Designing a minibinder against an IclR-type helix-turn-helix protein

The target is an HTH iclR-type domain-containing protein from Pseudomonadota. Its binding site is a mostly helical surface, with nonpolar side chains bordered by polar ones.

Target sequence: MSEQSIFTRLLFTLAGHSRTGLRLKPIADGIGESPSTTLRNLQRLAEDGLVERSPFDQDNWRLSPRIVQIALAHQAEVAREERQLDDFKNRYSRSPN

Starting minibinder, 89 residues long: SNLRPEERREYLRRLRALIAQIANAPDEGEKEAAKAEFRALARESGILSEGEVDLVYAVIDAAQESGGSPEETTKAGPGMLSLLDELNQ

Folding the sequences together gives this model.
């Protein structure tokens, strides 16, 4: 069985406290890593725009709202594919009569 | 997962309906009740892990916090569900 990456463990730990976020120590405890390793990875993710300091408490870390943009991009792709499928079905299922 | 395609589609339809209930809940009590139903259904179906459920909640909450367009607030949750479902196949 594959092990979850530290990124995946961080993602789901922060997802459980997405509005206010969490302090470093609870995050480190939650993912089973040292505080120093956890901080280094949080800072790397922040540099990529995937996490941020909480606007409610700057000592806390949370997922960046940019994750909404990812979800919307995928939804747009799905909607486009559904329109293409519907167009195909209508063309061939409702032959001109 | 062990679900037949038609069973999976029906569970996903129900999960999407619950996302709408979470997003449109008039107060925190009804929001938490809808979240509990979503988590229970995700567990029953095996479609999402507990962490993936939390991610769907996070996306719904973030979309509402940003004050985005009606399209953003209504589509973000279903988008994340669809993405997670696709990634799990």

The binder's third helix lies against target residues including F12, A15, P65, I67 and V68, while its fourth reaches A71, L72, H74 and Q75. All structures and outcomes here are computed, with nothing measured in the lab. Each variant is made from the running best, initially the starting design, and compared with it. Substitutions are always in the binder.

1. Problem: L55F/S82L replaces a leucine resting on target L11, F12 and A15, and a serine hydrogen-bonded to target H74. True or false: this variant is predicted to bind less tightly than the running best. Solution: True, predicted binding is far weaker. No reliable binding arrangement emerges. Crowding by the ring or loss of the hydrogen bond could be responsible.

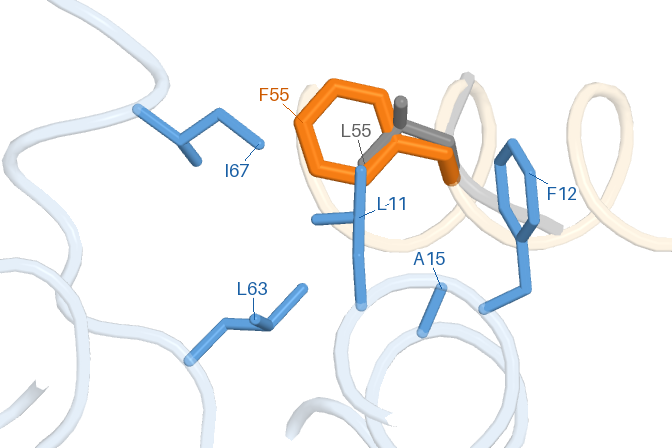
L55F overlaid on the earlier pose near target L11, F12 and A15, with the old side chain gray, the new one orange and target residues blue. Only one of the repeated predictions is pictured each time, with dashes for its possible hydrogen bonds; some don't hold up in repeat predictions, and the text doesn't count them.

2. Problem: Binder G51, in the third helix, only grazes target F12 and A15. Would G51W make the binder better? Solution: Probably not; it looks far worse in the prediction. The binder's placement becomes uncertain, suggesting that tryptophan's large ring cannot fit where glycine sits.

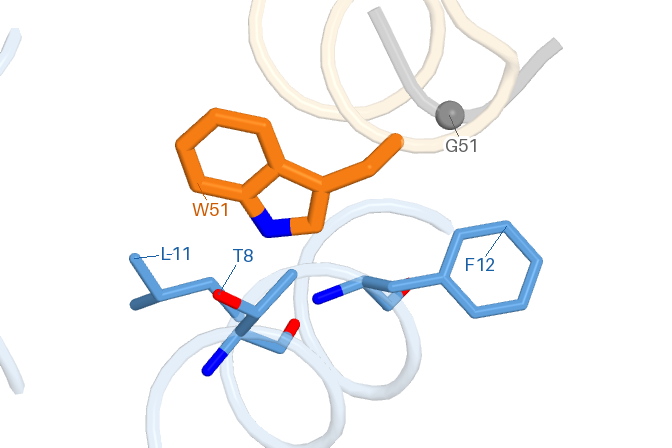
G51W beside target T8, L11 and F12.

3. Problem: Binder V59 touches target I67, and binder E86 hydrogen-bonds to target H74. Would V59K/E86S be expected to bind less well than the running best? Solution: Yes, much weaker binding is predicted. No convincing complex forms. Burying lysine's charge against isoleucine is probably costly, though the shorter serine may also fail to reach the histidine.

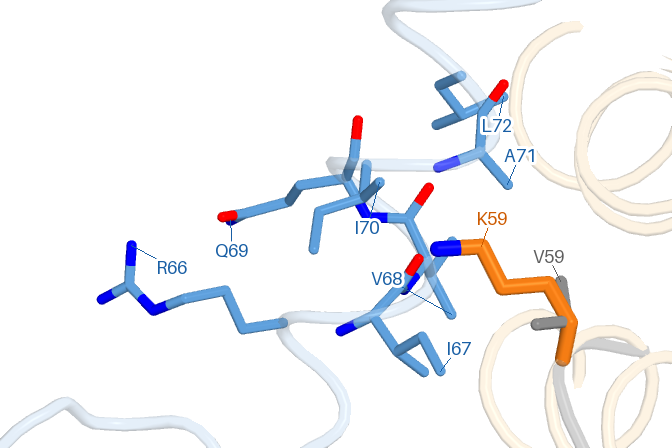
V59K overlaid on the earlier pose, near target I67, V68 and A71.

4. Problem: Binder E52 lies against target F12, and binder A63 against target V68. What's the binding outcome of E52W/A63L? Solution: A large predicted reduction, with no dependable fit. Both replacements are nonpolar, like their target neighbors, but either may be too bulky.

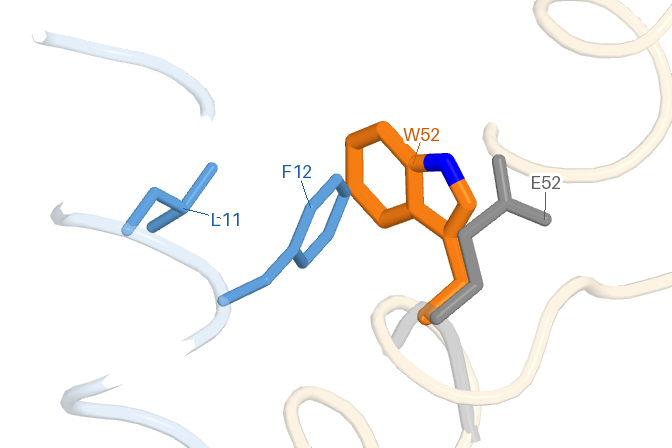
E52W overlaid on the earlier pose, near target L11 and F12.

5. Problem: From the fourth helix, binder M80 reaches target I67 and A71. Is binding impaired by M80L? Solution: Yes, severely, according to the prediction, which cannot place the binder with confidence. Leucine is also hydrophobic, so shape probably matters: its branched side chain may not reach where flexible methionine does.

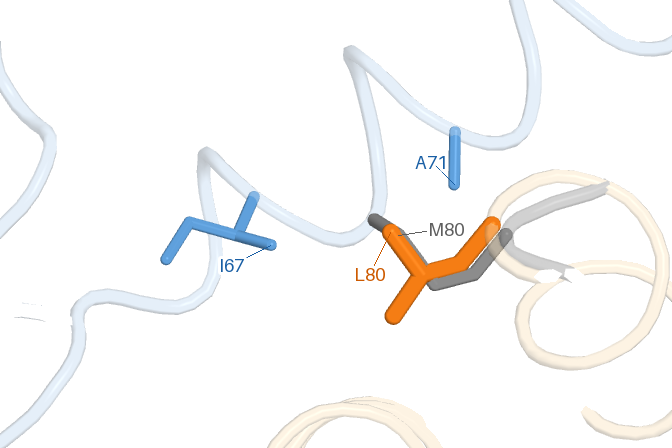
M80L facing target I67 and A71.

6. Problem: D54F/L55M changes an aspartate touching target A15 and G16, and the leucine on target L11, F12 and A15. True or false: this variant is expected to bind less tightly. Solution: True, computed binding falls sharply. With no trustworthy structure, the cause stays open, although a phenyl ring might crowd the target helix.

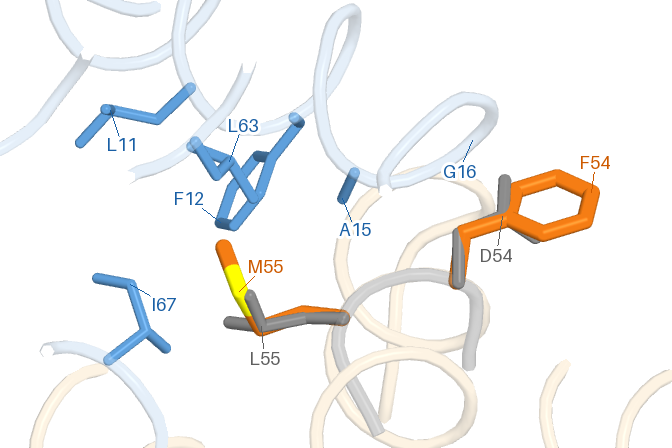
D54F/L55M near target L11, F12, A15 and G16.

7. Problem: Binder A62, in the third helix, touches target P65. Would A62I make the binder better? Solution: Probably, yes; predicted binding improves, and this becomes the running best. Isoleucine keeps the P65 contact and adds target S18 and V68, while binder A58 settles against target A15. The larger side chain appears to fill space that alanine leaves empty.

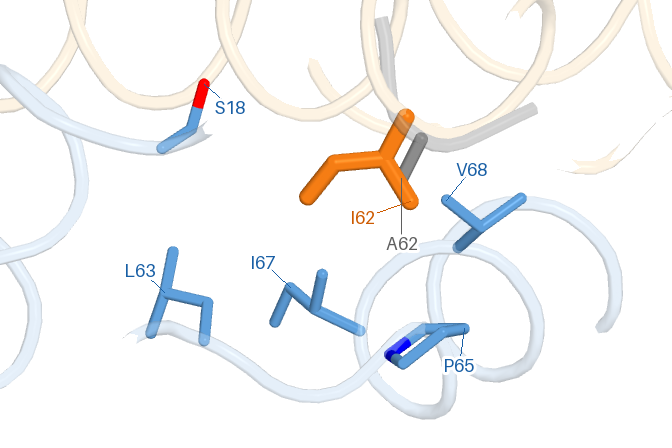
A62I among target S18, P65 and V68.

8. Problem: Binder L83 and E86 both lean on target H74, and E86 also hydrogen-bonds to it. Would weaker binding be expected from L83P/E86D? Solution: Yes, far weaker binding is predicted. The complex is left unresolved. Proline could disrupt the fourth helix, and aspartate may be too short to keep the hydrogen bond.

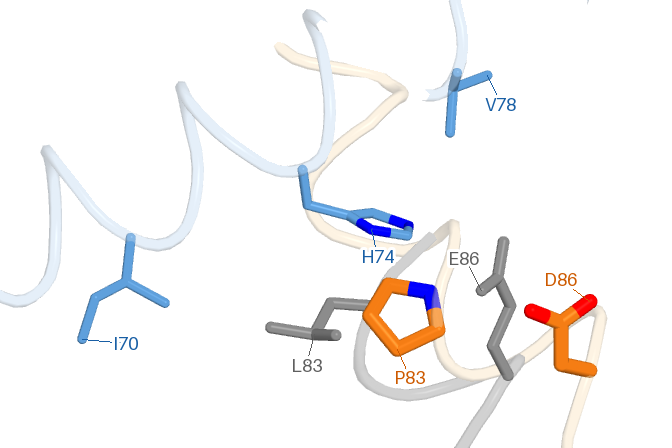
L83P/E86D overlaid on the earlier pose, near target I70, H74 and V78.

9. Problem: Binder A76 sits against target L72, while binder E86 hydrogen-bonds to target H74. What's the binding outcome of A76T/E86T? Solution: A steep predicted reduction, with no settled docking position. Threonine branches close to the backbone and suits helices less well than either original residue, so either substitution could contribute.

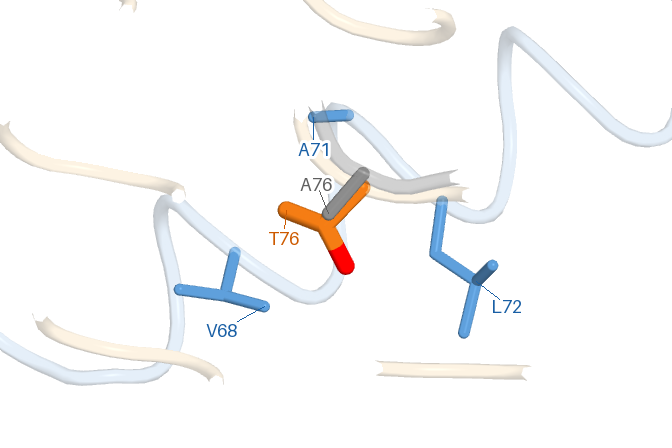
A76T beside target V68, A71 and L72.

10. Problem: Binder E52 rests on target F12. Is binding impaired by E52R? Solution: Yes, modelled binding is heavily impaired, and no reliable interface remains. Both tryptophan and arginine now appear here in poor variants, hinting that glutamate's size or charge matters, but the F12 contact alone doesn't explain why.

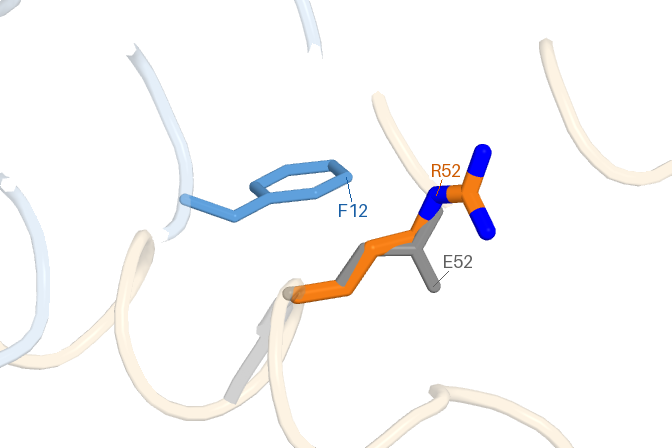
E52R next to target F12.

11. Problem: D54F/A58M changes two third-helix residues that both touch target A15. True or false: this variant is computed to bind less tightly than the running best. Solution: True, by a wide predicted margin. The binder finds no clear seat, perhaps because the helices approach too closely here for these larger side chains.

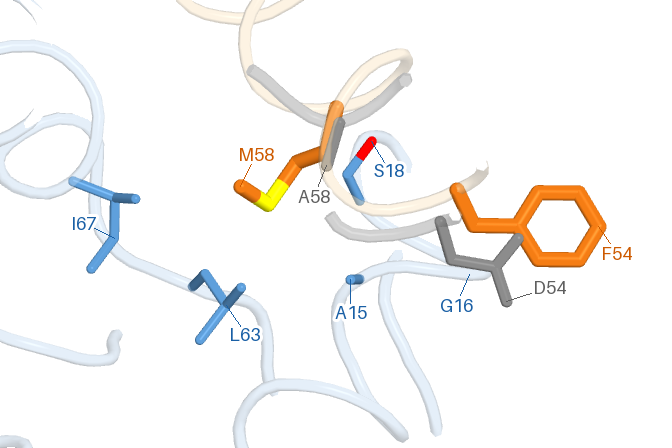
D54F/A58M near target A15, G16 and S18.

12. Problem: Binder S66 brushes target P65, and binder G68, in a loop, has no steady partner on the target. Would S66E/G68L make the binder better? Solution: Probably, yes; computed binding improves, and both substitutions carry forward. E66 forms a salt bridge with target R62 and lies against P65, while L68 skims target V68 and L72. Elsewhere, binder V59 meets target V68, binder E65 pairs with target R19, and binder G79 makes a backbone hydrogen bond to target Q75. Charge pairing plausibly helps, but neither substitution is tested alone.

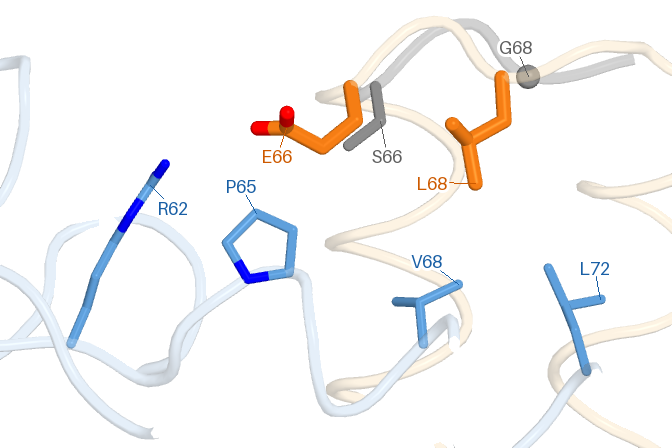
S66E/G68L with target R62, P65, V68 and L72.

13. Problem: In the fourth helix, binder E72 contacts target L72, and binder P78 just reaches target Q75. Would E72D/P78F be expected to bind less well? Solution: No; better binding is predicted, and this becomes the running best. F78 lies against Q75, while D72 only grazes L72. The V59 contact with target V68 and the E65 bridge to target R19 disappear, and binder K75 loosens from Q75. Swapping proline for phenylalanine may steady the helix and add contact surface, though E72D could also contribute.

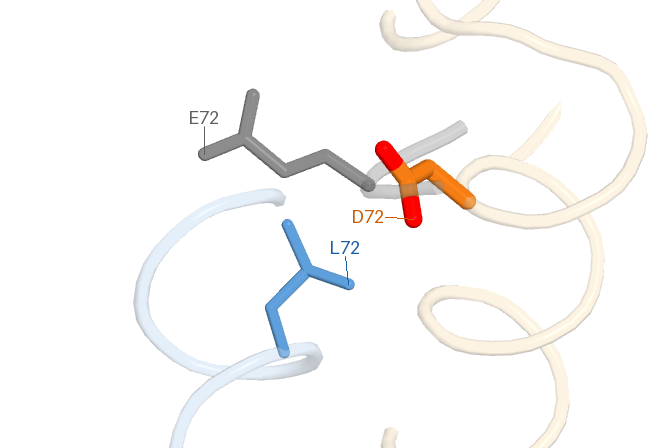
E72D beside target L72.

14. Problem: Binder I62 nestles among target S18, P65 and V68. What's the binding outcome of I62P? Solution: A large predicted reduction. Proline keeps only a faint touch on V68, and binder E65 loses its salt bridge with target R62, although binder V59 gains target V68 and A71. Proline probably both vacates the space and distorts the third helix.

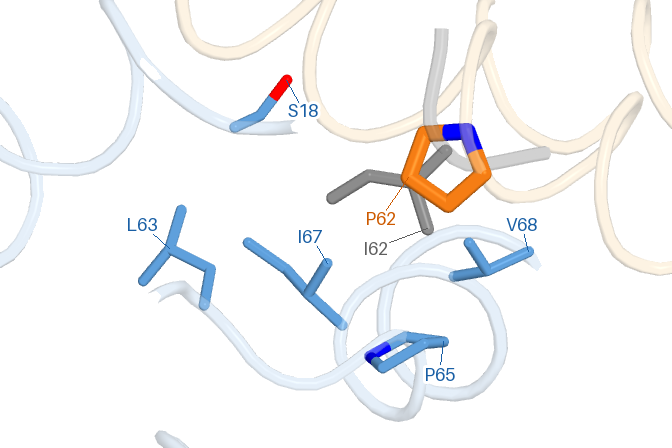
I62P among target S18, P65 and V68.

15. Problem: Binder A76 contacts target L72, and binder G79 lightly touches target A71, H74 and Q75. Is binding impaired by A76T/G79L? Solution: Yes, it is predicted to be greatly impaired. No credible arrangement emerges. These small residues may be what lets the fourth helix lie close to the target.

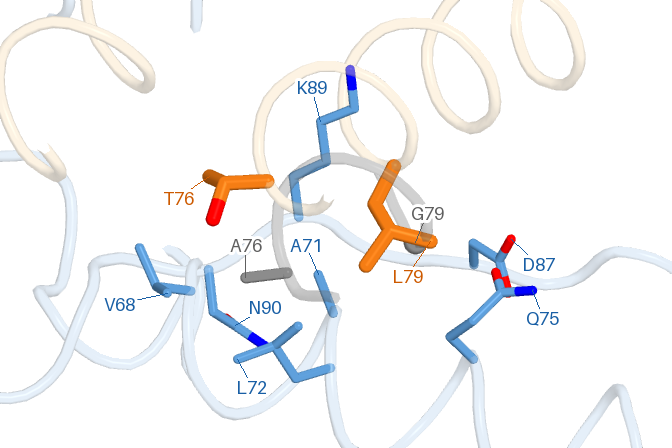
A76T/G79L near target A71, L72 and Q75.

16. Problem: K75H/A76W replaces a lysine skimming target L72 and Q75, and the alanine against L72. True or false: this variant is expected to bind less tightly. Solution: True, predicted binding is much weaker, and the binder's position is uncertain. Tryptophan could wedge the helices apart, though the histidine's share is unknown.

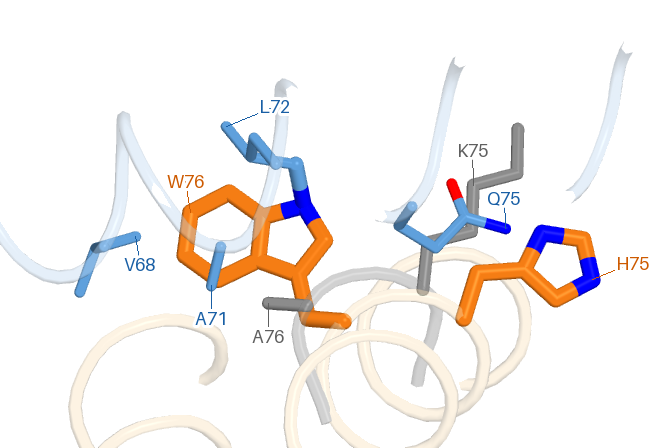
K75H/A76W facing target V68, A71, L72 and Q75.

17. Problem: Binder D54 sits on target A15 and G16, and binder F78 on target Q75. Would D54M/F78Q make the binder better? Solution: Probably not; modelled binding looks far worse. Both new side chains make only glancing contact with those partners. Binder K75 returns to Q75, but that apparently cannot offset the looser fit.

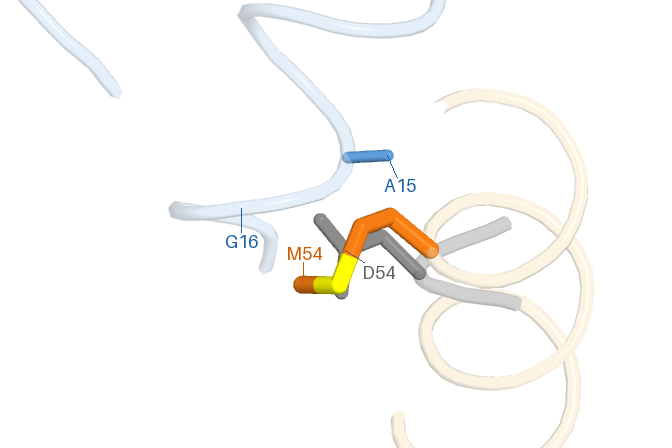
D54M beside target A15 and G16.

18. Problem: Binder A58 touches target A15, and binder I62 touches target S18, P65 and V68. Would weaker binding be expected from A58Q/I62Q? Solution: Yes, much weaker binding is predicted. Q58 hydrogen-bonds to the backbone of target G16 and contacts S18 and L63, while Q62 hydrogen-bonds to the backbone of target L63. Binder L55 and K75 gain target I67 and Q75 respectively, and binder D54 loses G16. The new bonds may not repay the cost of stripping water from two amides and giving up isoleucine's nonpolar fit.

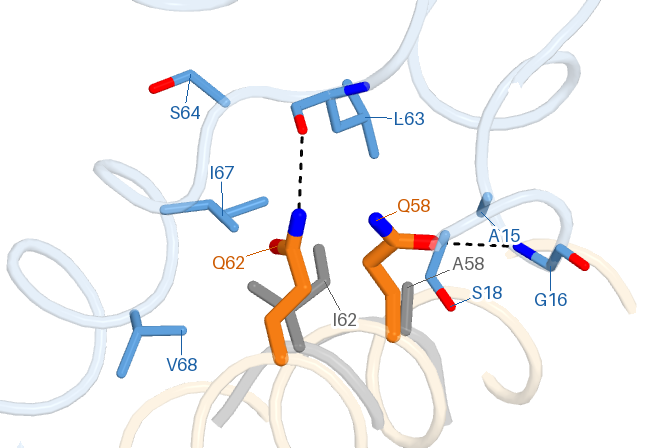
A58Q/I62Q near target G16, S18, L63 and V68.

19. Problem: Binder A76 points its methyl group at target L72. What's the binding outcome of A76F? Solution: A large computed reduction, with no well-defined complex. This single substitution shows that the position is sensitive in itself. Limited room would explain it, and would fit the threonine and tryptophan variants too.

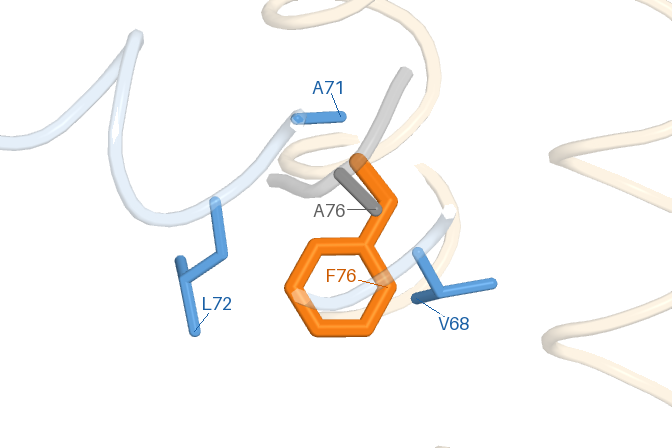
A76F beside target V68, A71 and L72.

The best design overall is variant 13, which carries A62I/S66E/G68L/E72D/P78F. Its interface is confidently modelled, and it is predicted to bind far better than the starting design.

Final sequence: SNLRPEERREYLRRLRALIAQIANAPDEGEKEAAKAEFRALARESGILSEGEVDLVYAVIDIAQEEGLSPEDTTKAGFGMLSLLDELNQ

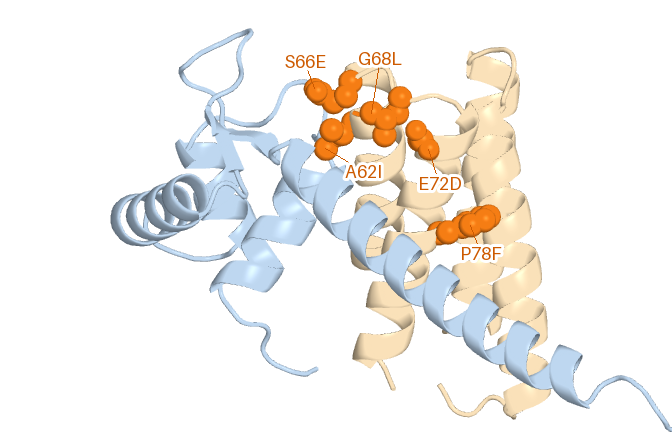
The final complex, with the target pale blue, the binder pale orange and the side chains of A62I/S66E/G68L/E72D/P78F as orange spheres.

The predictions favor a closely fitted nonpolar center: binder L55 on target L11, F12 and A15, binder V59 and M80 on target I67, and isoleucine at binder position 62 among target S18, P65 and V68. Around these, they favor keeping small residues, most clearly binder G51 and A76. The same may hold for A58, A63 and G79, which are changed only in pairs.

At the rim, the favored design has acidic side chains: E52 on target F12, D54 on target A15 and G16, E65 paired with target R62, E66 on target P65, and E86 hydrogen-bonded to target H74. Nonpolar F78 and L83 cover target Q75 and H74. The predictions argue against proline within the contact helices, bulky rings in place of the small residues, and charged or polar side chains in the nonpolar center, even when they offer new hydrogen bonds.